# Tuning a nanobody against protein phosphatase 1 regulatory subunit 14B

The target is protein phosphatase 1 regulatory subunit 14B from Strongyloidea, possibly a single domain of it. Its site is mainly helical, mixing hydrophobic and charged side chains, with an acidic loop alongside.

Target sequence: MLQEERSRVLTMKYGKQQMVLIRKRMKIENWIDVEVAKLFNGNEDNGVDIDLDTLLSLDTVPAKRKFVFDHLQRSHCPASMDKITMFLDEMIDQLKTL

Starting binder, a 123-residue nanobody: QVQLQESGGGLVQAGGSLRVSCAASGRLDGNSRMAWFRQAPGKEREFLAAMRKYGSTMYGDSVRGRFTISRDYAKNSVDLQLDGLRPEDTAVYYCAALFVDLDDDDDDLKIYWGQGTQVTVSS

The two are predicted to dock like this:
């Protein structure tokens, strides 16, 4: 309780732009975790770990899609190709907000 | 509540390496990140790196390629390996726990700070 109040005060001392960027990235990472768990029938221990820095460093949408698809398949994603495609489409849309 | 304890700071020569560690106790959820920041005298705190519970990482632009965040499962800590150190890396290095409220439309990022550990790089 006291540390949460001190945390909010300290947040006000730092650059807003840096914190906005960190928050946006965390929200996208958390969204990916939720959606990937859905592809694995709710299993949060699915082994998929998407490095957002690596993902963003890829130059093309096809490269980004392949990177994530390969991670899903290495963990033996049970979802249909239609569901995986829908997720990848939504993921690309989320990445555009960065 | 989360409690953070940094260790591993010290004096190192330019070009050298140092490892700082952060032990966390208390409650961390899957939406949280363990992170490292630094603050040089007269400057704002600067984001260095963050790590998710399951290993995915985020790096600040100024230190990409030189600093590596990692989890040490034996020590139950999140460490920052500082390589290729320069005098301008001299700062207090802070561990932090970051939280985002998923239901919240405002831009608040909740940060719980450690006490900091001094890193001094001599020429």
């Amino acid at each position: 309780m006291l540390q949460e109040e001190r945390s909010r005060v300290l947040t006000m001392k730092y650059g807003k732009q840096q914190m906005v960027l960190i928050r946006k990235r965390m929200k996208i990472e958390n969204w990916i975790d939720v959606e990937v768990a859905k592809l694995f029938n709710g299993n949060e221990d699915n082994g998929v770990d998407i490095d957002l820095d690596t993902l963003l460093s890829l130059d093309t949408v096809p490269a980004k899609r392949k990177f994530v698809f390969d991670h899903l398949q290495r963990s033996h994603c049970p979802a249909s190709m239609d569901k995986i495609t829908m997720f990848l489409d939504e993921m690309i849309d989320q990445l555009k907000t960065l | 509540q989360v409690q953070l304890q940094e260790s591993g700071g010290g004096l190192v020569q330019a070009g050298g390496s140092l490892r700082v560690s952060c032990a966390a106790s208390g409650r961390l959820d899957g939406n949280s990140r363990m992170a490292w920041f630094r603050q040089a005298p007269g400057k704002e705190r600067e984001f260095l790196a963050a790590m998710r519970k399951y290993g995915s990482t985020m790096y600040g632009d100024s230190v990409r390629g030189r600093f590596t965040i990692s989890r040490d499962y034996a020590k139950n800590s999140v460490d920052l390996q500082l390589d290729g150190l320069r005098p301008e890396d001299t700062a207090v290095y802070y561990c932090a726990a970051l939280f985002v409220d998923l239901d919240d439309d405002d831009d608040d990022l909740k940060i719980y700070w450690g006490q900091g550990t001094q890193v001094t790089v001599s020429s």

All structures and binding effects here come from prediction, not laboratory measurement. Numbering runs sequentially along each chain, and residues belong to the binder unless called the target's. Each step mutates the baseline, the best design so far.

## Step 1

Is R52F+Y54N, in CDR2, an upgrade?

Result: Yes, a predicted upgrade, and it becomes the baseline. Arg52 touches target Glu29 and forms a salt bridge with target Asp33; Phe52 instead lies against target Ile22, Arg25, Met26 and Glu29. Tyr54 only grazes the acidic loop, whereas Asn54 hydrogen-bonds to target Asp49 and the target Ile50 backbone.

The pose shifts, with Lys53 taking over the salt bridge and Met58 and Leu109 losing some packing. Aromatic packing and loop contacts may both help, but their effects cannot be separated.

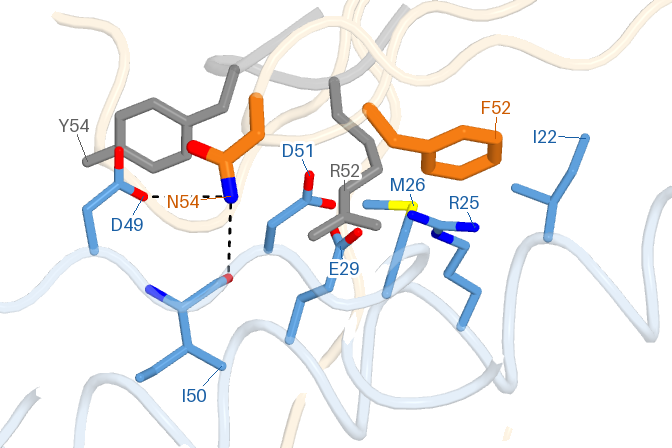
R52F+Y54N near target Ile22, Met26, Glu29 and Asp49, with the old binder overlaid on the new pose, old side chains gray, new ones orange and target residues blue. Throughout, dashed lines are the polar contacts of just the one model drawn; the description keeps to bonds found in a majority of the models.

## Step 2

Does the L109Y variant lose affinity for the target?

Result: Yes, predicted affinity falls. Leu109 in CDR3 only brushes the target. Tyr109 packs against target Met19, Ile22 and Arg23 and adds hydrogen bonding to the target's backbone. These gains do not explain the loss, though the large ring may fit awkwardly.

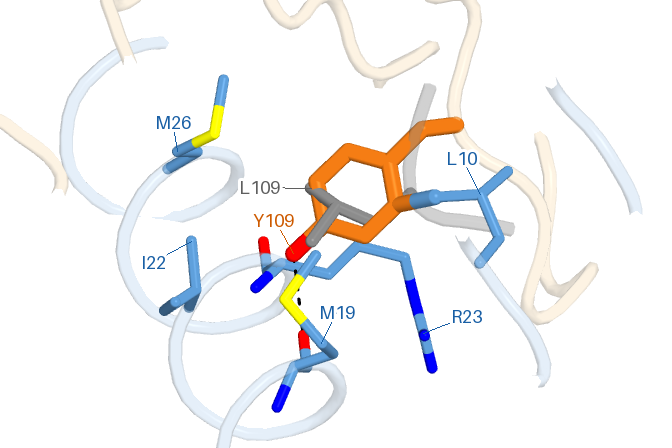
L109Y beside target Met19, Ile22 and Arg23.

## Step 3

Is the G30S+K53N variant going to bind worse?

Result: No, it is predicted to bind about equally, so the baseline stays. Asn53 replaces lysine's salt bridge to target Asp33 with a hydrogen bond and rests against target Glu29, perhaps compensating for the lost charge. CDR1 position 30 contributes little contact either way.

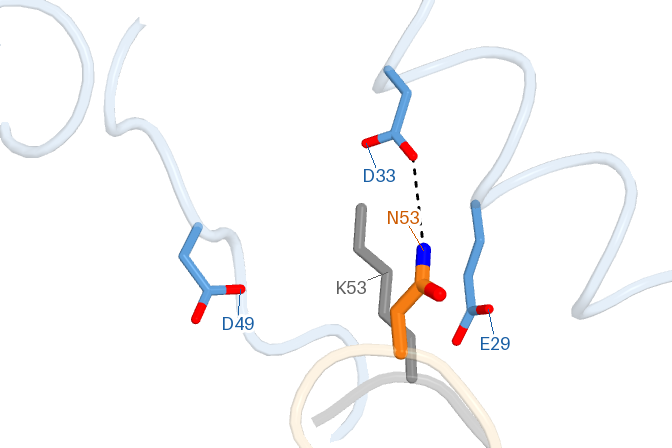
K53N with target Glu29, Asp33 and Asp49.

## Step 4

What does R33K do to binding?

Result: It weakens predicted binding. Arg33 in CDR1 packs against target Met26 and Glu29, pairs with that glutamate's charge and hydrogen-bonds to target Asn30. Lys33 keeps only the methionine contact. Positive charge alone seems insufficient: arginine's longer reach and branched tip probably let it engage both polar partners.

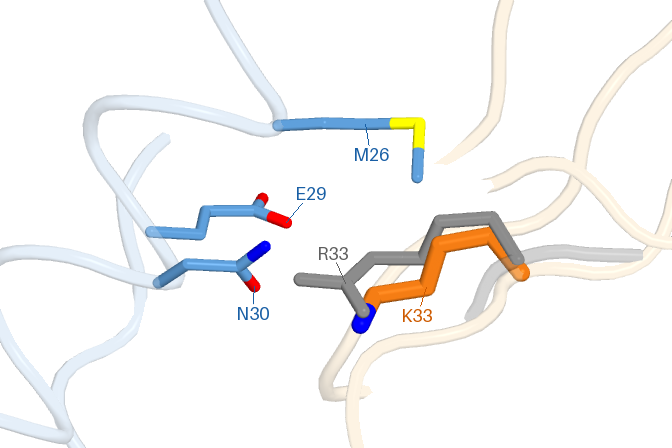
R33K facing target Met26, Glu29 and Asn30.

## Step 5

Is S56G likely to be harmful to binding?

Result: No, it is predicted to be beneficial, and it joins the baseline. Ser56 in CDR2 hydrogen-bonds to target Arg25 and Asp53, which Gly56 hardly touches. However, the Thr57 backbone now bonds to target Asp53, and Asn54 trades its bond to target Asp49 for packing against that residue and target Ile50. Removing the side chain may let the two loops settle together.

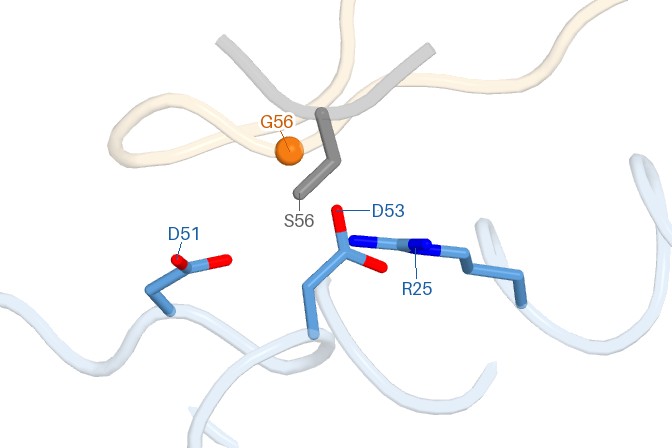
S56G near target Arg25, Asp51 and Asp53.

## Step 6

Is K53R+G55R an upgrade?

Result: No, a predicted downgrade. Arg53 reproduces lysine's contacts with target Glu29 and Asp33. Gly55 skims the acidic loop, but Arg55 finds no stable partner. Losing a flexible glycine may strain CDR2, although neither mutation is tested alone.

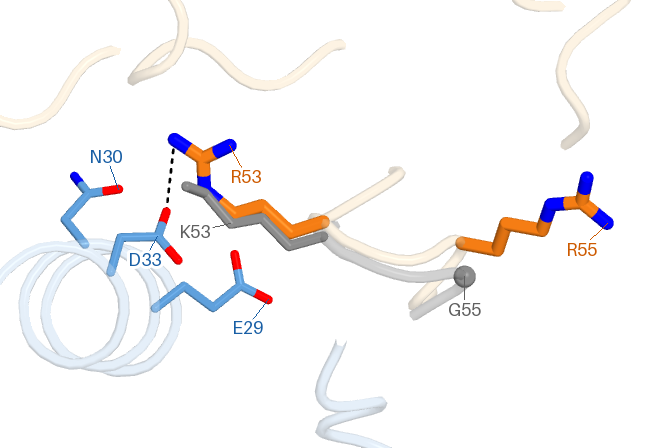
K53R+G55R with target Glu29, Asn30 and Asp33.

## Step 7

Does the G56K variant lose affinity?

Result: Yes, affinity is lost in the prediction. Unlike glycine, Lys56 forms salt bridges with target Asp51 and Asp53, and Asn54 swaps its packing on target Asp49 back for a hydrogen bond. Meanwhile, Phe52 and Lys53 each lose a contact with target Glu29. A side chain here apparently unsettles its neighbors, outweighing the matched charges.

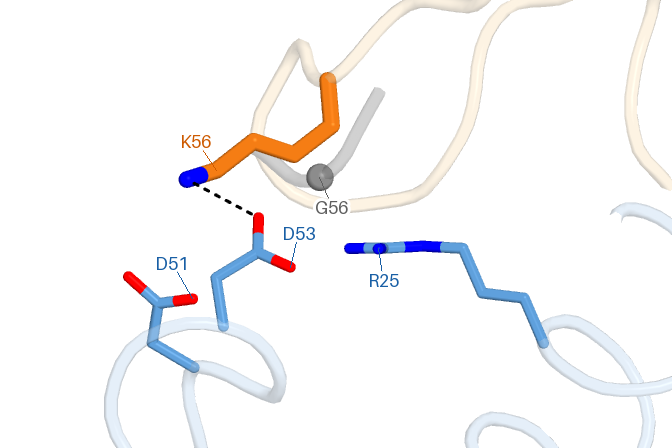
G56K beside target Arg25, Asp51 and Asp53.

## Step 8

Is the G30S+D106S variant going to bind worse?

Result: No, predicted binding is similar, and the baseline stands. Position 30 grazes target Asn30 before and after. In CDR3, Asp106 hardly reaches target Arg23, while Ser106 bonds to it through its own backbone. Neither side chain appears important.

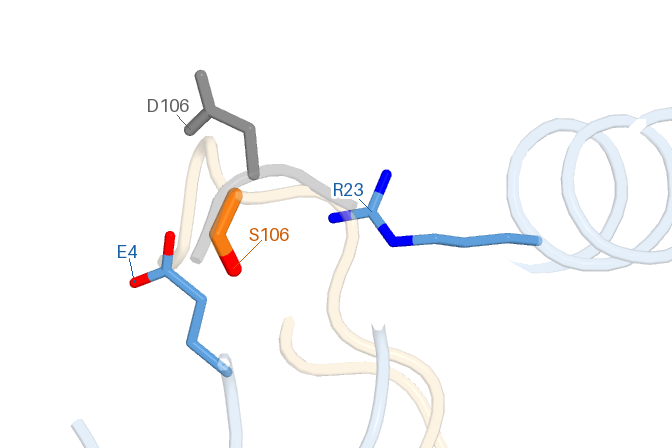
D106S with target Glu4 and Arg23.

## Step 9

What does K53L+L109I do to binding?

Result: Nothing notable; predicted binding holds steady, and neither mutation is kept. Leu53 loses the salt bridge to target Asp33 but retains its backbone bond and packing with target Glu29. Ile109 sits more firmly than leucine against target Met19, Ile22 and Arg23, while Phe47 loses that methionine. The salt bridge may be dispensable, or gains and losses may cancel.

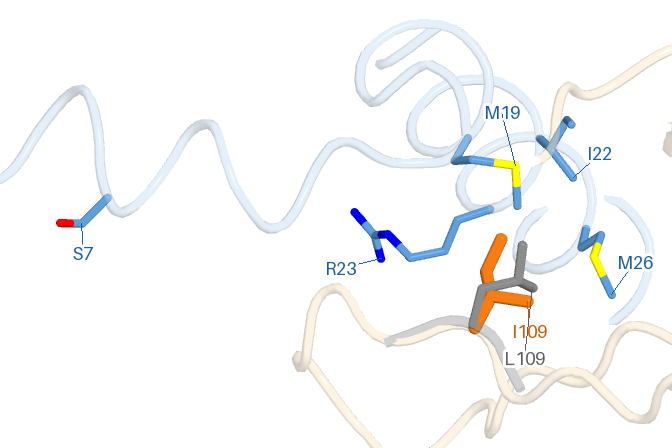
L109I against target Met19, Ile22 and Arg23.

## Step 10

Is N54L+L102I likely to be harmful?

Result: No, it is predicted to be neutral, leaving the baseline unchanged. Leu54 covers target Asp49, Ile50 and Asp51 as asparagine does, without the hydrogen bond. Ile102 in CDR3 gives up leucine's contact with target Lys27, and the backbone bonds from Lys53 and Thr57 disappear. These contacts seem less critical than their presence suggests.

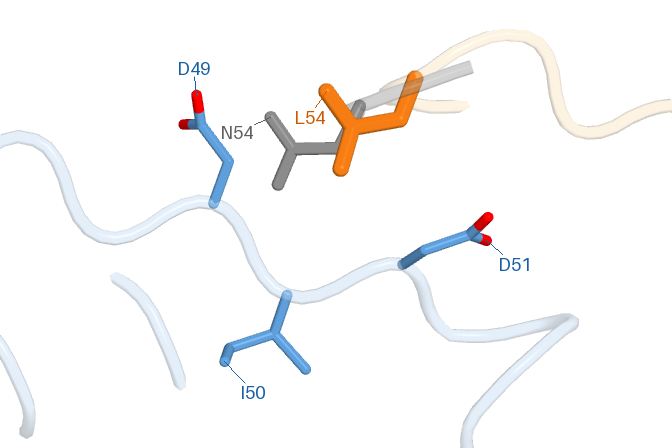
N54L along target Asp49, Ile50 and Asp51.

## Step 11

Is N31Y+K53Y an upgrade?

Result: No, a large predicted downgrade. Tyr31 in CDR1 largely loses asparagine's packing against target Asn30. Tyr53 still touches target Asp33 but loses the salt bridge and the contacts with target Glu29. Bulky rings may suit this polar patch poorly, though either mutation could be responsible.

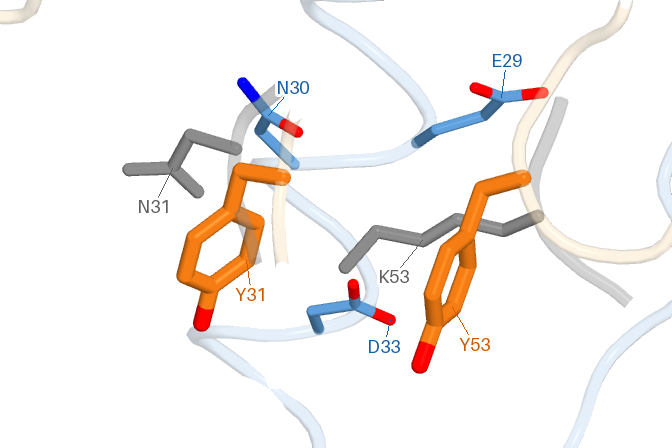
N31Y+K53Y around target Glu29, Asn30 and Asp33.

## Step 12

Does the N54G+D105S variant lose affinity?

Result: No, predicted affinity is preserved, and the baseline remains. Gly54 exchanges asparagine's loop contacts for a backbone bond to target Asp49, and CDR3 position 105 stays out of steady contact. Position 54 seems not to require a particular side chain.

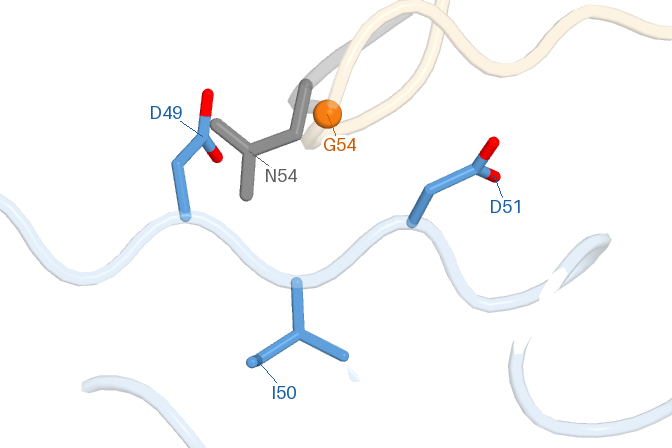
N54G beside target Asp49, Ile50 and Asp51.

## Step 13

Is the Y59H variant going to bind worse?

Result: No, about equally in the prediction, so it is not adopted. Tyr59 in CDR2 scarcely meets target Gln18. His59 bonds to it through the binder's backbone, which suggests the ring itself matters little.

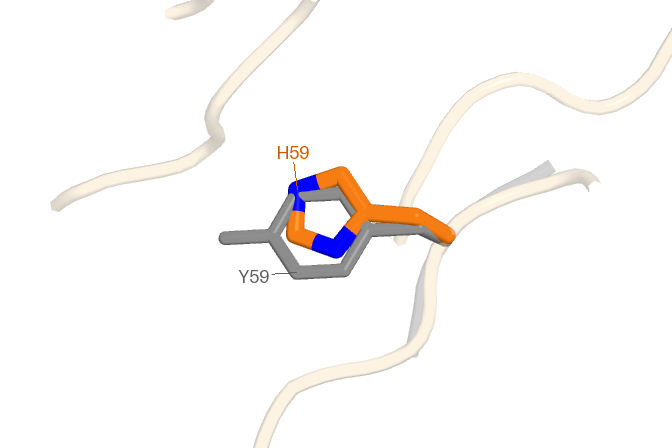
Y59H, with no target residue close enough to draw.

## Step 14

What does M58L+Y112M do to binding?

Result: It is predicted to weaken binding. Met58 in CDR2 spans target Leu21 and Ile22, whereas the shorter, branched Leu58 reaches only the isoleucine. Lost hydrophobic contact is a plausible cause. CDR3 position 112 has no steady target contact in either form, but could act indirectly.

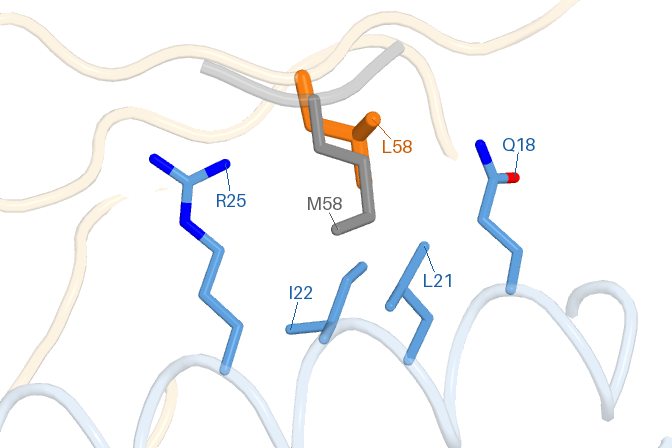
M58L near target Leu21 and Ile22.

## Step 15

Is N31D likely to be harmful?

Result: No, likely neutral by prediction, and the baseline holds. Asp31 rests against target Asn30 just as Asn31 does, so the shared shape may matter more than charge.

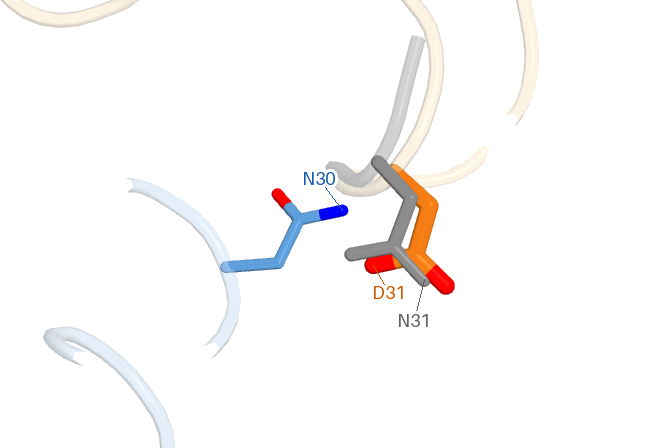
N31D next to target Asn30.

## Step 16

Is D106S+K110T an upgrade?

Result: No, more of a predicted sidegrade, and it is not kept. Ser106, like aspartate, only grazes target Arg23, and also brushes target Lys27. Thr110 just reaches target Arg8, where lysine has no steady contact. Both CDR3 positions appear peripheral.

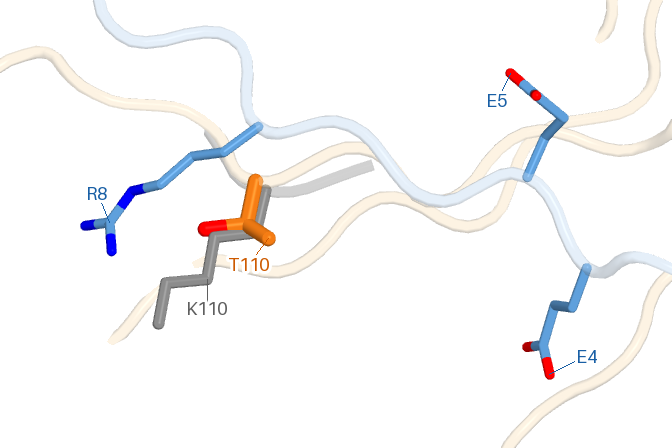
K110T with target Glu4, Glu5 and Arg8.

## Step 17

Does the R33H+G56R variant lose affinity?

Result: Yes, the predicted loss is large. No reliable pose emerges, so the new contacts are unknown. The pair removes the arginine that engages target Met26, Glu29 and Asn30 and puts a long side chain where glycine skims the acidic loop. Steps 4 and 7 suggest both could hurt.

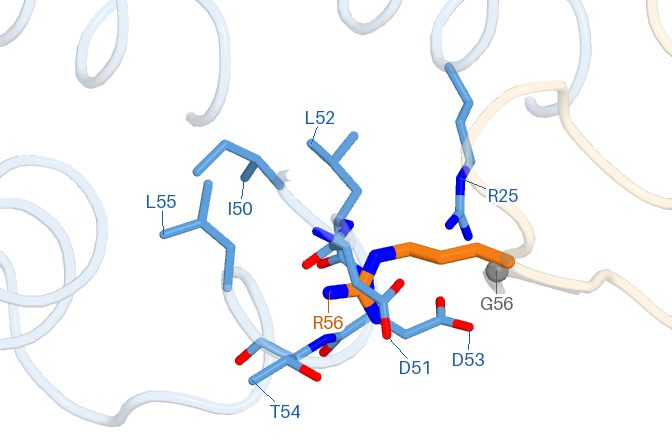
R33H+G56R overlaid on the earlier pose, showing position 56 near target Arg25, Asp51 and Asp53.

## What this target wants

The best design carries R52F+Y54N+S56G, from steps 1 and 5. It is predicted to bind far better than the start, with moderate confidence in its interface.

Final sequence: QVQLQESGGGLVQAGGSLRVSCAASGRLDGNSRMAWFRQAPGKEREFLAAMFKNGGTMYGDSVRGRFTISRDYAKNSVDLQLDGLRPEDTAVYYCAALFVDLDDDDDDLKIYWGQGTQVTVSS

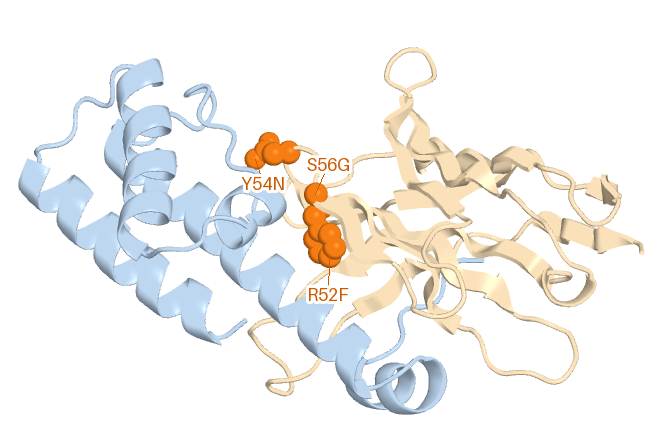
The final complex, target pale blue and binder pale orange, with side chains that differ from the start as orange spheres.

The predictions favor hydrophobic cover for target Met19, Leu21, Ile22 and Met26. Framework Phe37 and Phe47 supply it, together with Phe52, Met58, Leu98 and Val100. Of these, only positions 52 and 58 are varied, and never alone. Next to this patch, arginine is preferred at 33, where it reaches target Glu29 and Asn30. Facing the acidic loop, glycine does best at 56.

In the combinations tried, position 53 accepts lysine, asparagine or leucine, and 54 accepts asparagine, leucine or glycine. Position 31 takes asparagine or aspartate, and 109 takes leucine or isoleucine.

The predictions argue against replacing Arg33, placing long basic side chains at 56 or putting tyrosine at 109. The pairs N31Y+K53Y, K53R+G55R and M58L+Y112M also fare poorly. An extra salt bridge or hydrogen bond appears to count for less here than the fit of the loop as a whole.